# A minibinder against a Nocardia MaoC/PaaZ domain protein

The binder covered a largely nonpolar surface of a MaoC/PaaZ C-terminal domain-containing protein from Nocardia, made up of helices, adjoining loops and an exposed strand edge. All structures and binding outcomes described here came from computation rather than experiment.

Target sequence: MTVRLGDLVNYAGVAGDPNPIHWSKAAAASVELESPVAQGMLMVGIGAGYVTSWTGDPGVVTGYAVRLTSPVSVPDSGATVEYTGKVKAVDPDRRTATIAITAQQDGKRIFGRAVAVIQCADR

Starting binder, 92 residues: MRLILLVNTKNKLQLRQLTKKEFEELLKNPKYKPKVQVQPKDGEIKMSAGKYDKKTSIITYEINGKEYKVIVNDDGTVISKDGFQVQVFLFQ

A model of the two together, with the target as the first chain:
């Protein structure tokens, strides 16, 4: 998944988040960041979308909880964030699966604990 | 805080704010279900399935068995009744 500065600008407008640290290089530099950083709410939202698309079937995400541990730096060339999911538990009686989500930028994790629960449609 | 359509196709992220009318039009397809993302002041960012009531323009959602409410305005802005910072997503 590639996130570009233009995506952060678009999200700022869409979400109504005026904090310039997410789109102004000068604002980022004023707090000693090398680049603007992605909004945490955006990165978590992308992770939820990843889980929805990853299943290939619209299993319903019923719960999703994420702790952020590191900001995502977004230079002009863009930021590549790798999302992966691993099934940690299956409850056949409730027809749910628990997915552990990992998100990394250049091998550095941006999520700590990240867990999604999906409702499986056919079983 | 806003109603947001998020589309991720071929590694391209697309984000669009929805008006209430656009949101309601999309919800006519039962595959679209609102997801309420909540950032509490201390703790994990959480996302829950929301239930939209067209008559009241309110989305209800649950965290840890407790029910919360989000008001949807005509322009697609949303207001948490419970003081949380929220976003409402539809995923495509």
């Amino acid at each position: 998944m590639t996130v570009r500065l233009g995506d952060l600008v678009n999200y700022a407008g869409v979400a109504g988040d005026p904090n310039p640290i997410h789109w102004s290089k000068a604002a980022a530099a004023s707090v000693e960041l090398e680049s603007p950083v992605a909004q945490g709410m955006l990165m978590v939202g992308i992770g939820a979308g990843y889980v929805t698309s990853w299943t290939g079937d619209p299993g319903v995400v019923t719960g999703y909880a994420v702790r952020l541990t590191s900001p995502v730096s977004v230079p002009d060339s863009g930021a590549t964030v790798e999302y992966t999911g691993k099934v940690k538990a299956v409850d056949p009686d409730r027809r749910t699966a628990t997915i552990a989500i990992t998100a990394q930028q250049d091998g550095k994790r941006i999520f700590g604990r990240a867990v999604a629960v999906i409702q499986c449609a056919d079983r | 805080m806003r109603l947001i359509l998020l589309v991720n196709t071929k590694n391209k992220l697309q984000l669009r704010q929805l008006t209430k009318k656009e949101f309601e039009e999309l919800l006519k397809n039962p595959k679209y279900k609102p997801k309420v993302q909540v950032q509490p002041k201390d703790g994990e960012i959480k996302m829950s399935a929301g239930k939209y009531d067209k008559k009241t323009s309110i989305i209800t959602y649950e965290i840890n068995g407790k029910e919360y409410k989000v008001i949807v305005n005509d322009d697609g802005t949303v207001i948490s009744k419970d003081g949380f910072q929220v976003q409402v997503f539809l995923f495509q």

Initially, binder I45 and M47 paired through their backbones with target V66 and Y64, while their side chains rested against the helix running from target G40 to T52. Binder R2, I4 and L15 covered another helix, around target Y11 to A15. Each design added mutations to the best design so far, and all mutations were in the binder.

## 1. L15R/A49N

L15 lay against target Y11 and L42, with a backbone hydrogen bond to N10; A49 grazed target V61 and T62. The predicted outcome was no real change in binding. R15 left Y11 but formed a salt bridge with target D7 and still hydrogen-bonded to N10, perhaps an even trade of nonpolar for polar contact. N49 remained peripheral. Neither mutation was kept.

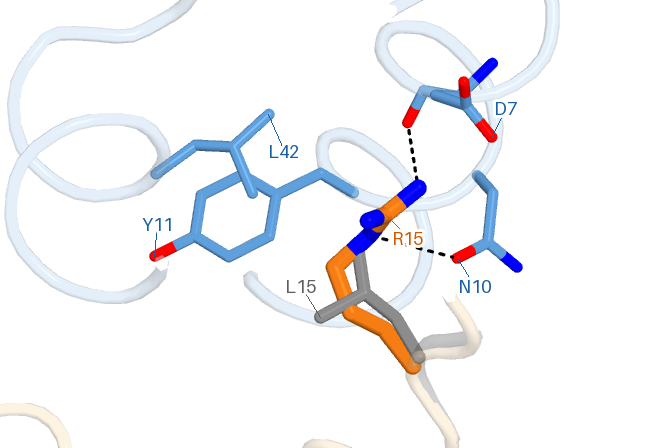
L15R beside target D7, N10, Y11 and L42, with the old side chain gray, the new one orange and target residues blue. These views use one predicted model apiece and draw its polar contacts as dashes; some don't hold up in repeat predictions, and the text doesn't count them.

## 2. L13M/Q37L

L13 touched target M1, D7 and I46, and Q37 contacted target M41 and hydrogen-bonded to its backbone. Benchmarked against the starting design, the variant ranked about equally for predicted binding. L37 reached target M41, V44 and Y64, but M13 retained only I46, so gains and losses may have cancelled. The starting design stayed in place.

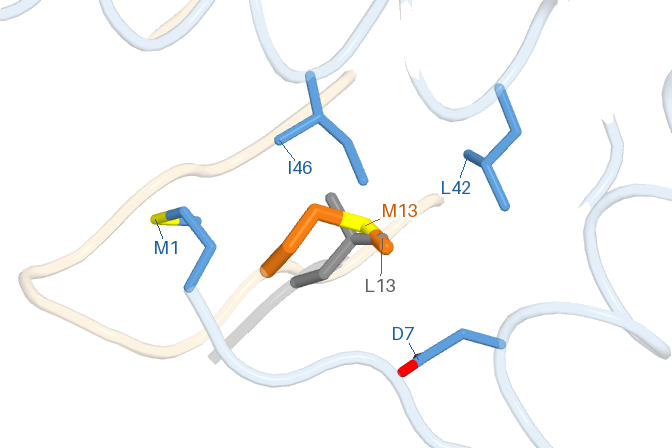
L13M with target M1, D7, L42 and I46.

## 3. R2E/K35E

R2 hydrogen-bonded to the backbone of target G13 and V14, and K35 to that of target V61. Given these charge reversals, the variant was expected to roughly equal the starting design in binding. E2 bonded to the target A15 backbone, and E35 still bonded to V61. Positive charge seemed dispensable at this stage, but the pair was not retained.

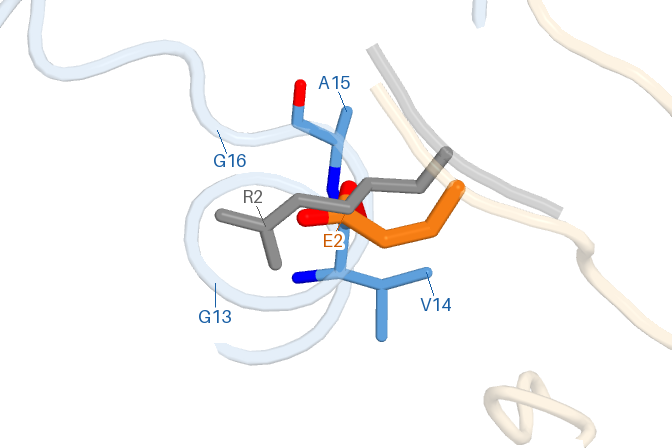
R2E near target G13, V14, A15 and G16.

## 4. Q37P/E44N

Q37 met target M41, while E44 lay on target A65 and V66 and formed a salt bridge with R113. For this variant, binding probably deteriorated, and it was discarded. No reliable bound arrangement emerged, so new contacts could not be assigned. Proline lacks a backbone NH and may have disturbed the binder strand, although E44N could also have contributed.

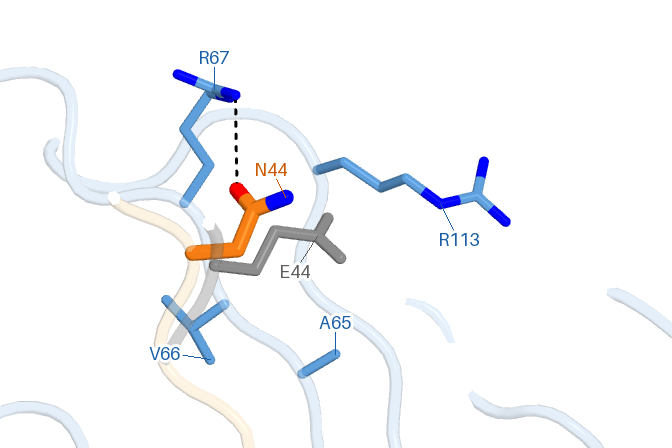
E44N with target A65, V66, R67 and R113.

## 5. E44Q/F91S

These mutations replaced E44, the partner of target R113, and F91, which covered target A48 and G49. The computed outcome was essentially unchanged binding. Q44 touched target V66 without a salt bridge, and S91 only brushed target P58. Neither the charge pair nor the ring appeared essential in the starting design, which remained the best so far.

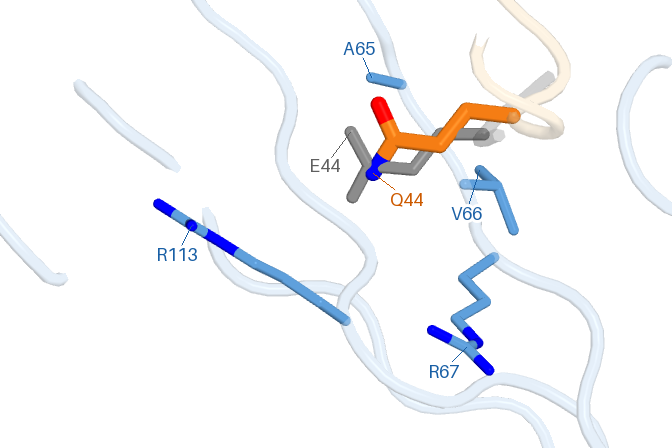
E44Q with target A65, V66, R67 and R113.

## 6. N11D/K46N

N11 was at the fringe of target M1 and T2, and K46 rested on target A65. Compared with the starting design, the variant ranked about the same for predicted binding. D11 had no persistent target contact, and N46 grazed target Y64 and A65. The original side chains probably contributed little, and the mutations were dropped.

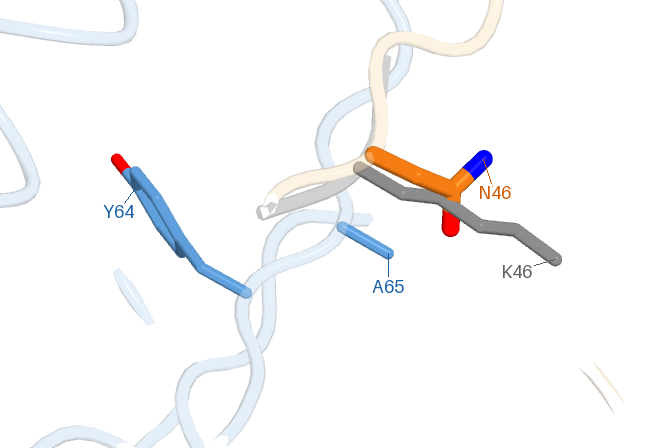
K46N beside target Y64 and A65.

## 7. I45F/F91I

I45 sat among target M41, V44 and L68, and F91 lay over target A48 and G49. With these mutations, the variant was expected to match the starting design in binding. F45 preserved the backbone pairing with target V66 and added G40, whereas I91 retained only A48. The site around binder position 45 evidently had room for a ring, but the pair was not adopted.

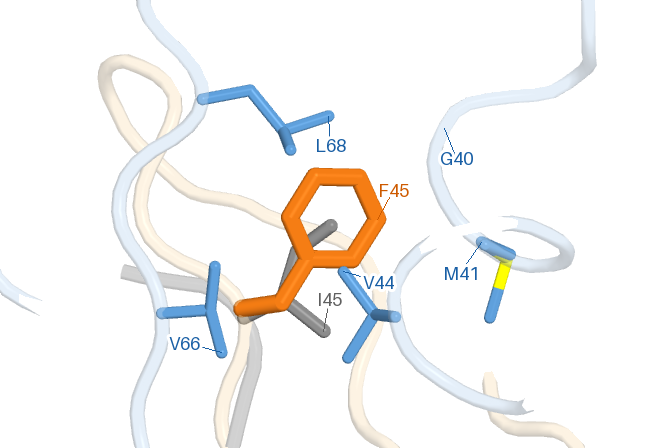
I45F among target G40, M41, V44, V66 and L68.

## 8. Q17L/Q37I

Q17 skimmed target V14, and Q37 hydrogen-bonded to the target M41 backbone. Binding probably persisted unchanged. L17 settled against V14, and I37 touched M41 without the hydrogen bond. The modest nonpolar gain may only have made up for that loss, and neither mutation was carried forward.

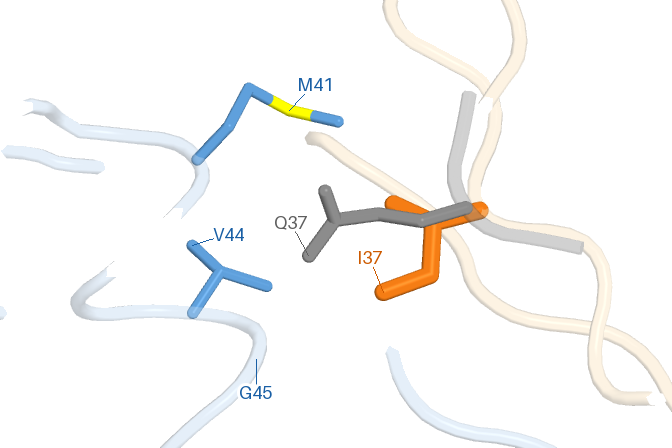
Q37I near target M41, V44 and G45.

## 9. Q37L/M47V

Q37 contacted target M41, while M47 lay against target A48 and Y64 and paired with the Y64 backbone. The predicted outcome was a gain in binding, making this the best design so far. L37 covered target M41 and V44, and V47 preserved the methionine's contacts. Leucine suits that nonpolar helix face, and β-branched valine may have steadied the pairing strand. Q37L had brought no gain alongside L13M, however, and M47V was not tested alone, so the credit remained with the pair.

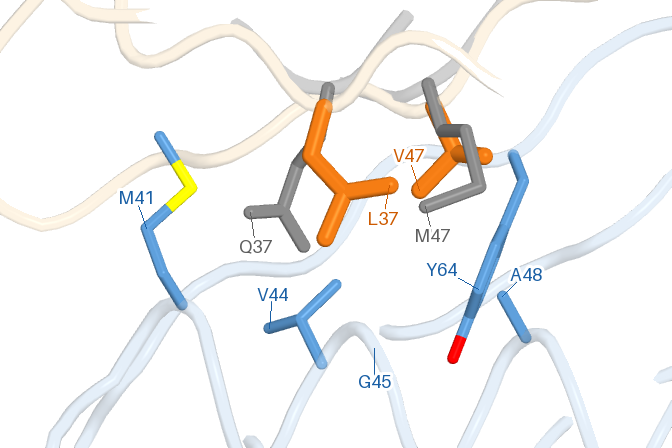
M47V and Q37L with target M41, V44, G45, A48 and Y64.

## 10. L13Y/K46Y

In the Q37L/M47V design, L13 touched target M1, D7 and I46, while K46 only grazed target Y64 and A65. Benchmarked against that design, the variant ranked higher for predicted binding, and both mutations were kept. Y13 lay against target M1 and I46, Y46 rested on A65, and binder F91 reached target T52. The broad rings may have covered these exposed surfaces better, although their contributions were not separated.

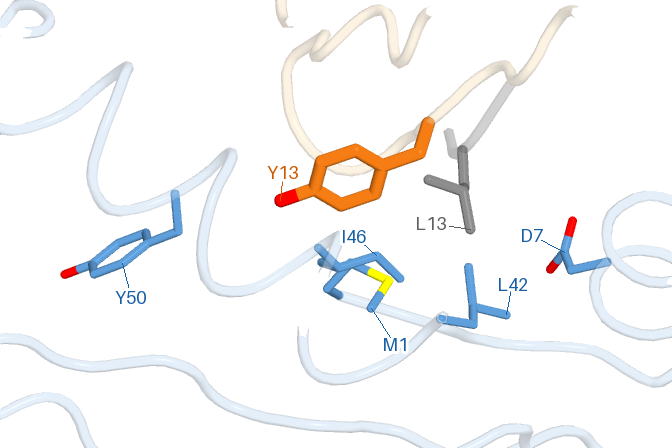
L13Y with target M1, D7, L42, I46 and Y50.

## 11. V47F/V86A

V47 contacted and paired with target Y64, and V86 lay at the margin of target M41. Given these mutations, the variant was expected to fall far short of the best design so far in binding, and it was rejected. F47 touched target A48, V61 and Y64, while A86 made no lasting contact. Binder M1 lost its backbone bond to target A15, and binder F91 left target T52. The bulky ring may have shifted the binder, or the smaller alanine may have loosened its fold.

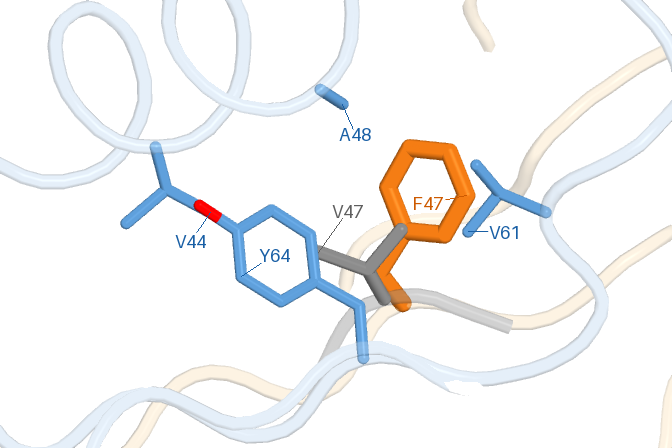
V47F among target V44, A48, V61 and Y64.

## 12. K35Y/Q85E

K35 now only brushed target G59, and Q85 made slight contact with target M41. For this variant, binding probably improved, and it became the best design so far. Y35 lay against target T52 and V61 and hydrogen-bonded to the V61 backbone, while E85 rested on M41. Binder K31 also reached target D57. Tyrosine plausibly suited this junction of helix and loop by offering both a nonpolar face and hydrogen bonding, though Q85E may have shared in the gain.

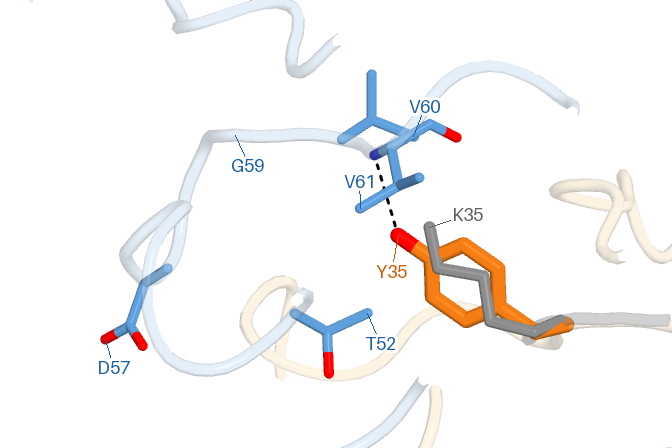
K35Y with target T52, D57, G59, V60 and V61.

## 13. Q17R/F89Y

Q17 grazed target V14, and F89 lay over target G45. The computed outcome was a large loss of binding, so neither mutation was kept. R17 touched V14 and Y89 stayed on G45, but binder Y13 lost target L42 and binder Y35 lost target T52. Glycine lets a ring approach the helix closely, possibly leaving little room for an added hydroxyl; the arginine's role could not be excluded.

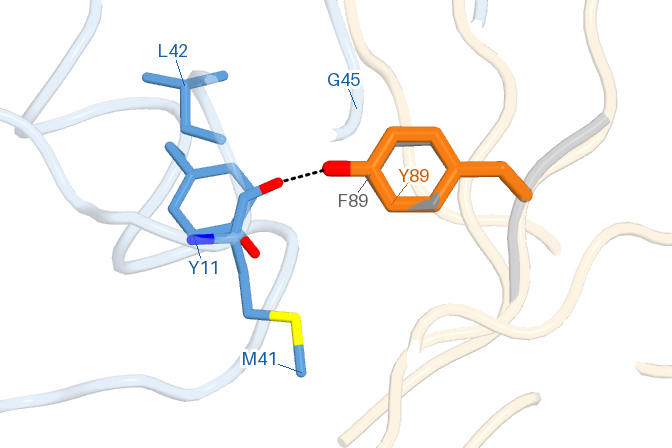
F89Y near target Y11, M41, L42 and G45.

## 14. R2V/Y46V

R2 hydrogen-bonded to the target V14 backbone and touched A15, while Y46 covered target A65. Relative to the best design so far, the variant ranked far lower for predicted binding and was set aside. V2 touched V14 without the hydrogen bond, V46 barely reached A65, and binder M1 lost its bond to target A15. Shortening both side chains probably weakened separate parts of the interface.

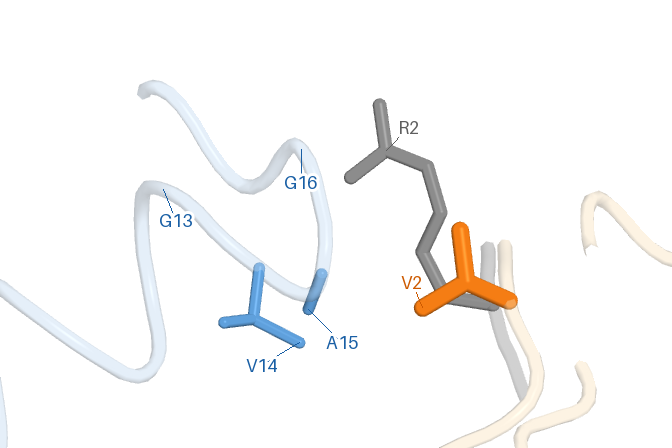
R2V near target G13, V14, A15 and G16.

## 15. Q39E/Y46K

Q39 had only glancing contact with target M41, and Y46 rested on target A65. With this pair, the variant was expected to bind much less well than the best design so far, and it was not retained. E39 stayed marginal and K46 only skimmed target Y64 and A65. Binder G43 lost its backbone pairing with target L68, and binder V47 left target A48. Together with design 14, this suggested that Y46 supported the strand edge, although both tests included another mutation.

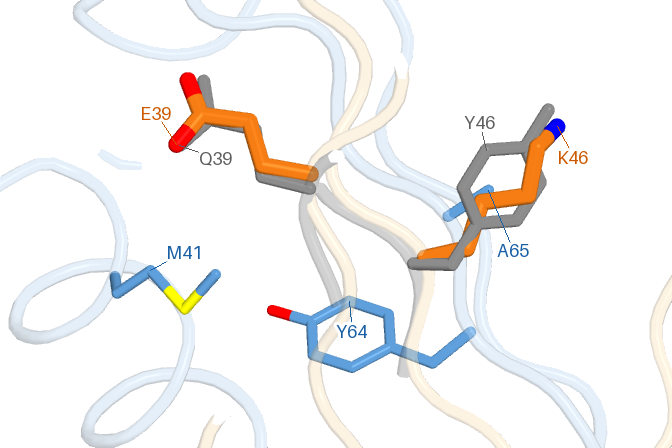
Y46K and Q39E with target M41, Y64 and A65.

## 16. I45L/F91L

I45 contacted target G40, M41, V44 and L68, while F91 spanned target A48, G49 and T52. Binding probably deteriorated sharply, and the pair was discarded. L45 kept the pairing with target V66 but lost G40, and L91 retained only A48. Both positions had tolerated substitution in the starting design, so the later interface may have depended more on their exact shapes.

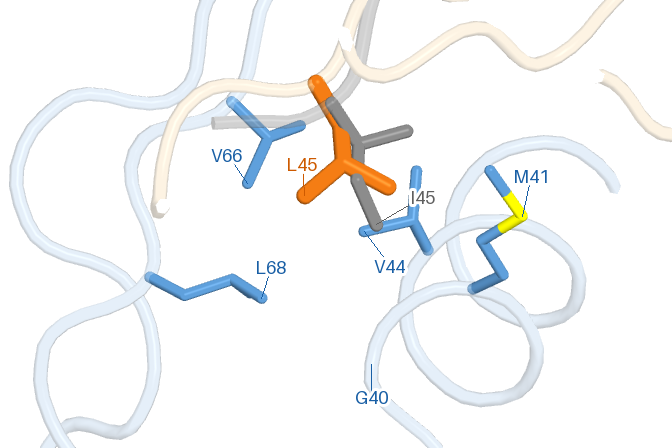
I45L among target G40, M41, V44, V66 and L68.

## 17. R2D/R16L

R2 engaged target V14 and A15, whereas R16 hardly reached V14. The predicted outcome was a large loss of binding, leaving the best design so far unchanged. D2 touched V14 without a hydrogen bond, L16 made no stable contact, and binder I4 and L15 lost target A15 and V14, respectively. Since glutamate had earlier been tolerated at position 2, reach and hydrogen bonding may have mattered more than charge, though the background and partner mutation differed.

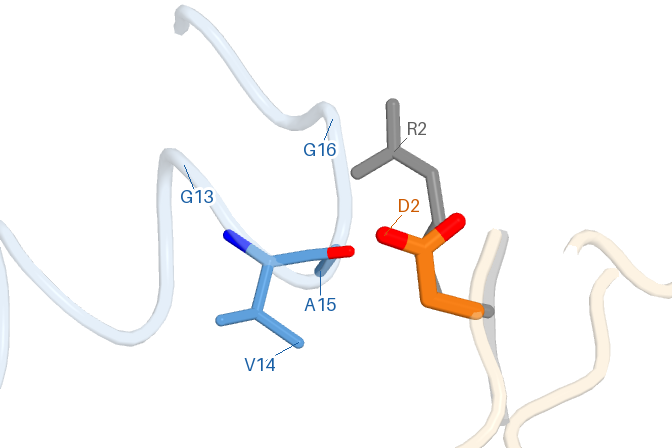
R2D near target G13, V14, A15 and G16.

## 18. L6G/K31M

L6 lay against target I46, and K31 against target D57. Benchmarked against the best design so far, the variant ranked far lower for predicted binding and was rejected. G6 no longer held the target, M31 moved to target P58, and binder Y13 and V47 lost target L42 and A48, respectively. Glycine probably left a gap and made its strand more flexible, and removing a positive charge near D57 may have added to the loss.

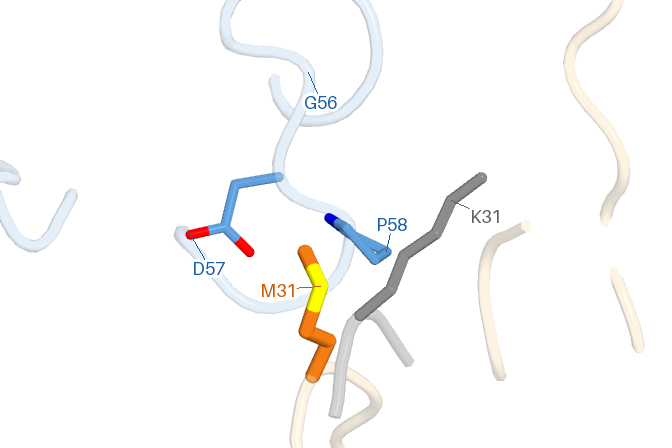
K31M beside target G56, D57 and P58.

## The final design and what the target favored

Design 12 was the best overall, carrying L13Y/K35Y/Q37L/K46Y/M47V/Q85E. Its predicted binding was far better than that of the starting design, and its interface was modelled with confidence.

Final sequence: MRLILLVNTKNKYQLRQLTKKEFEELLKNPKYKPYVLVQPKDGEIYVSAGKYDKKTSIITYEINGKEYKVIVNDDGTVISKDGFEVQVFLFQ

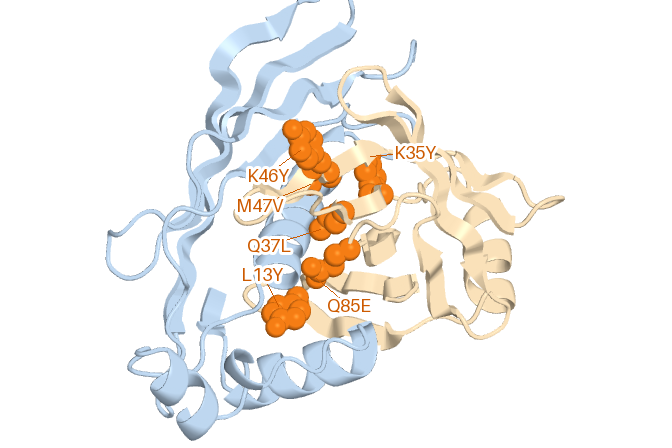
The final complex, with the target pale blue, the binder pale orange and side chains that differ from the start as orange spheres.

The predictions favored backbone pairing of binder G43, I45 and V47 with target L68, V66 and Y64, with β-branched side chains at 45 and 47 and tyrosine at 46 over target A65. The target's central helix was best served by nonpolar cover: binder L37 on M41 and V44, L6 and Y13 on I46, and phenylalanines 89 and 91 over G45 and G49. At the margins, the favored design placed Y35 against target T52 and V61, I4 and L15 on target V14, and a long hydrogen-bonding side chain at position 2.

The predictions argued against proline or glycine at binder strand positions 37 and 6, short side chains at 2, and a ring at 47. They also disfavored adding a hydroxyl at 89, removing the ring at 46 once established, and placing leucine at both 45 and 91. Because all mutations were tested in pairs, these preferences remained inferences rather than isolated effects.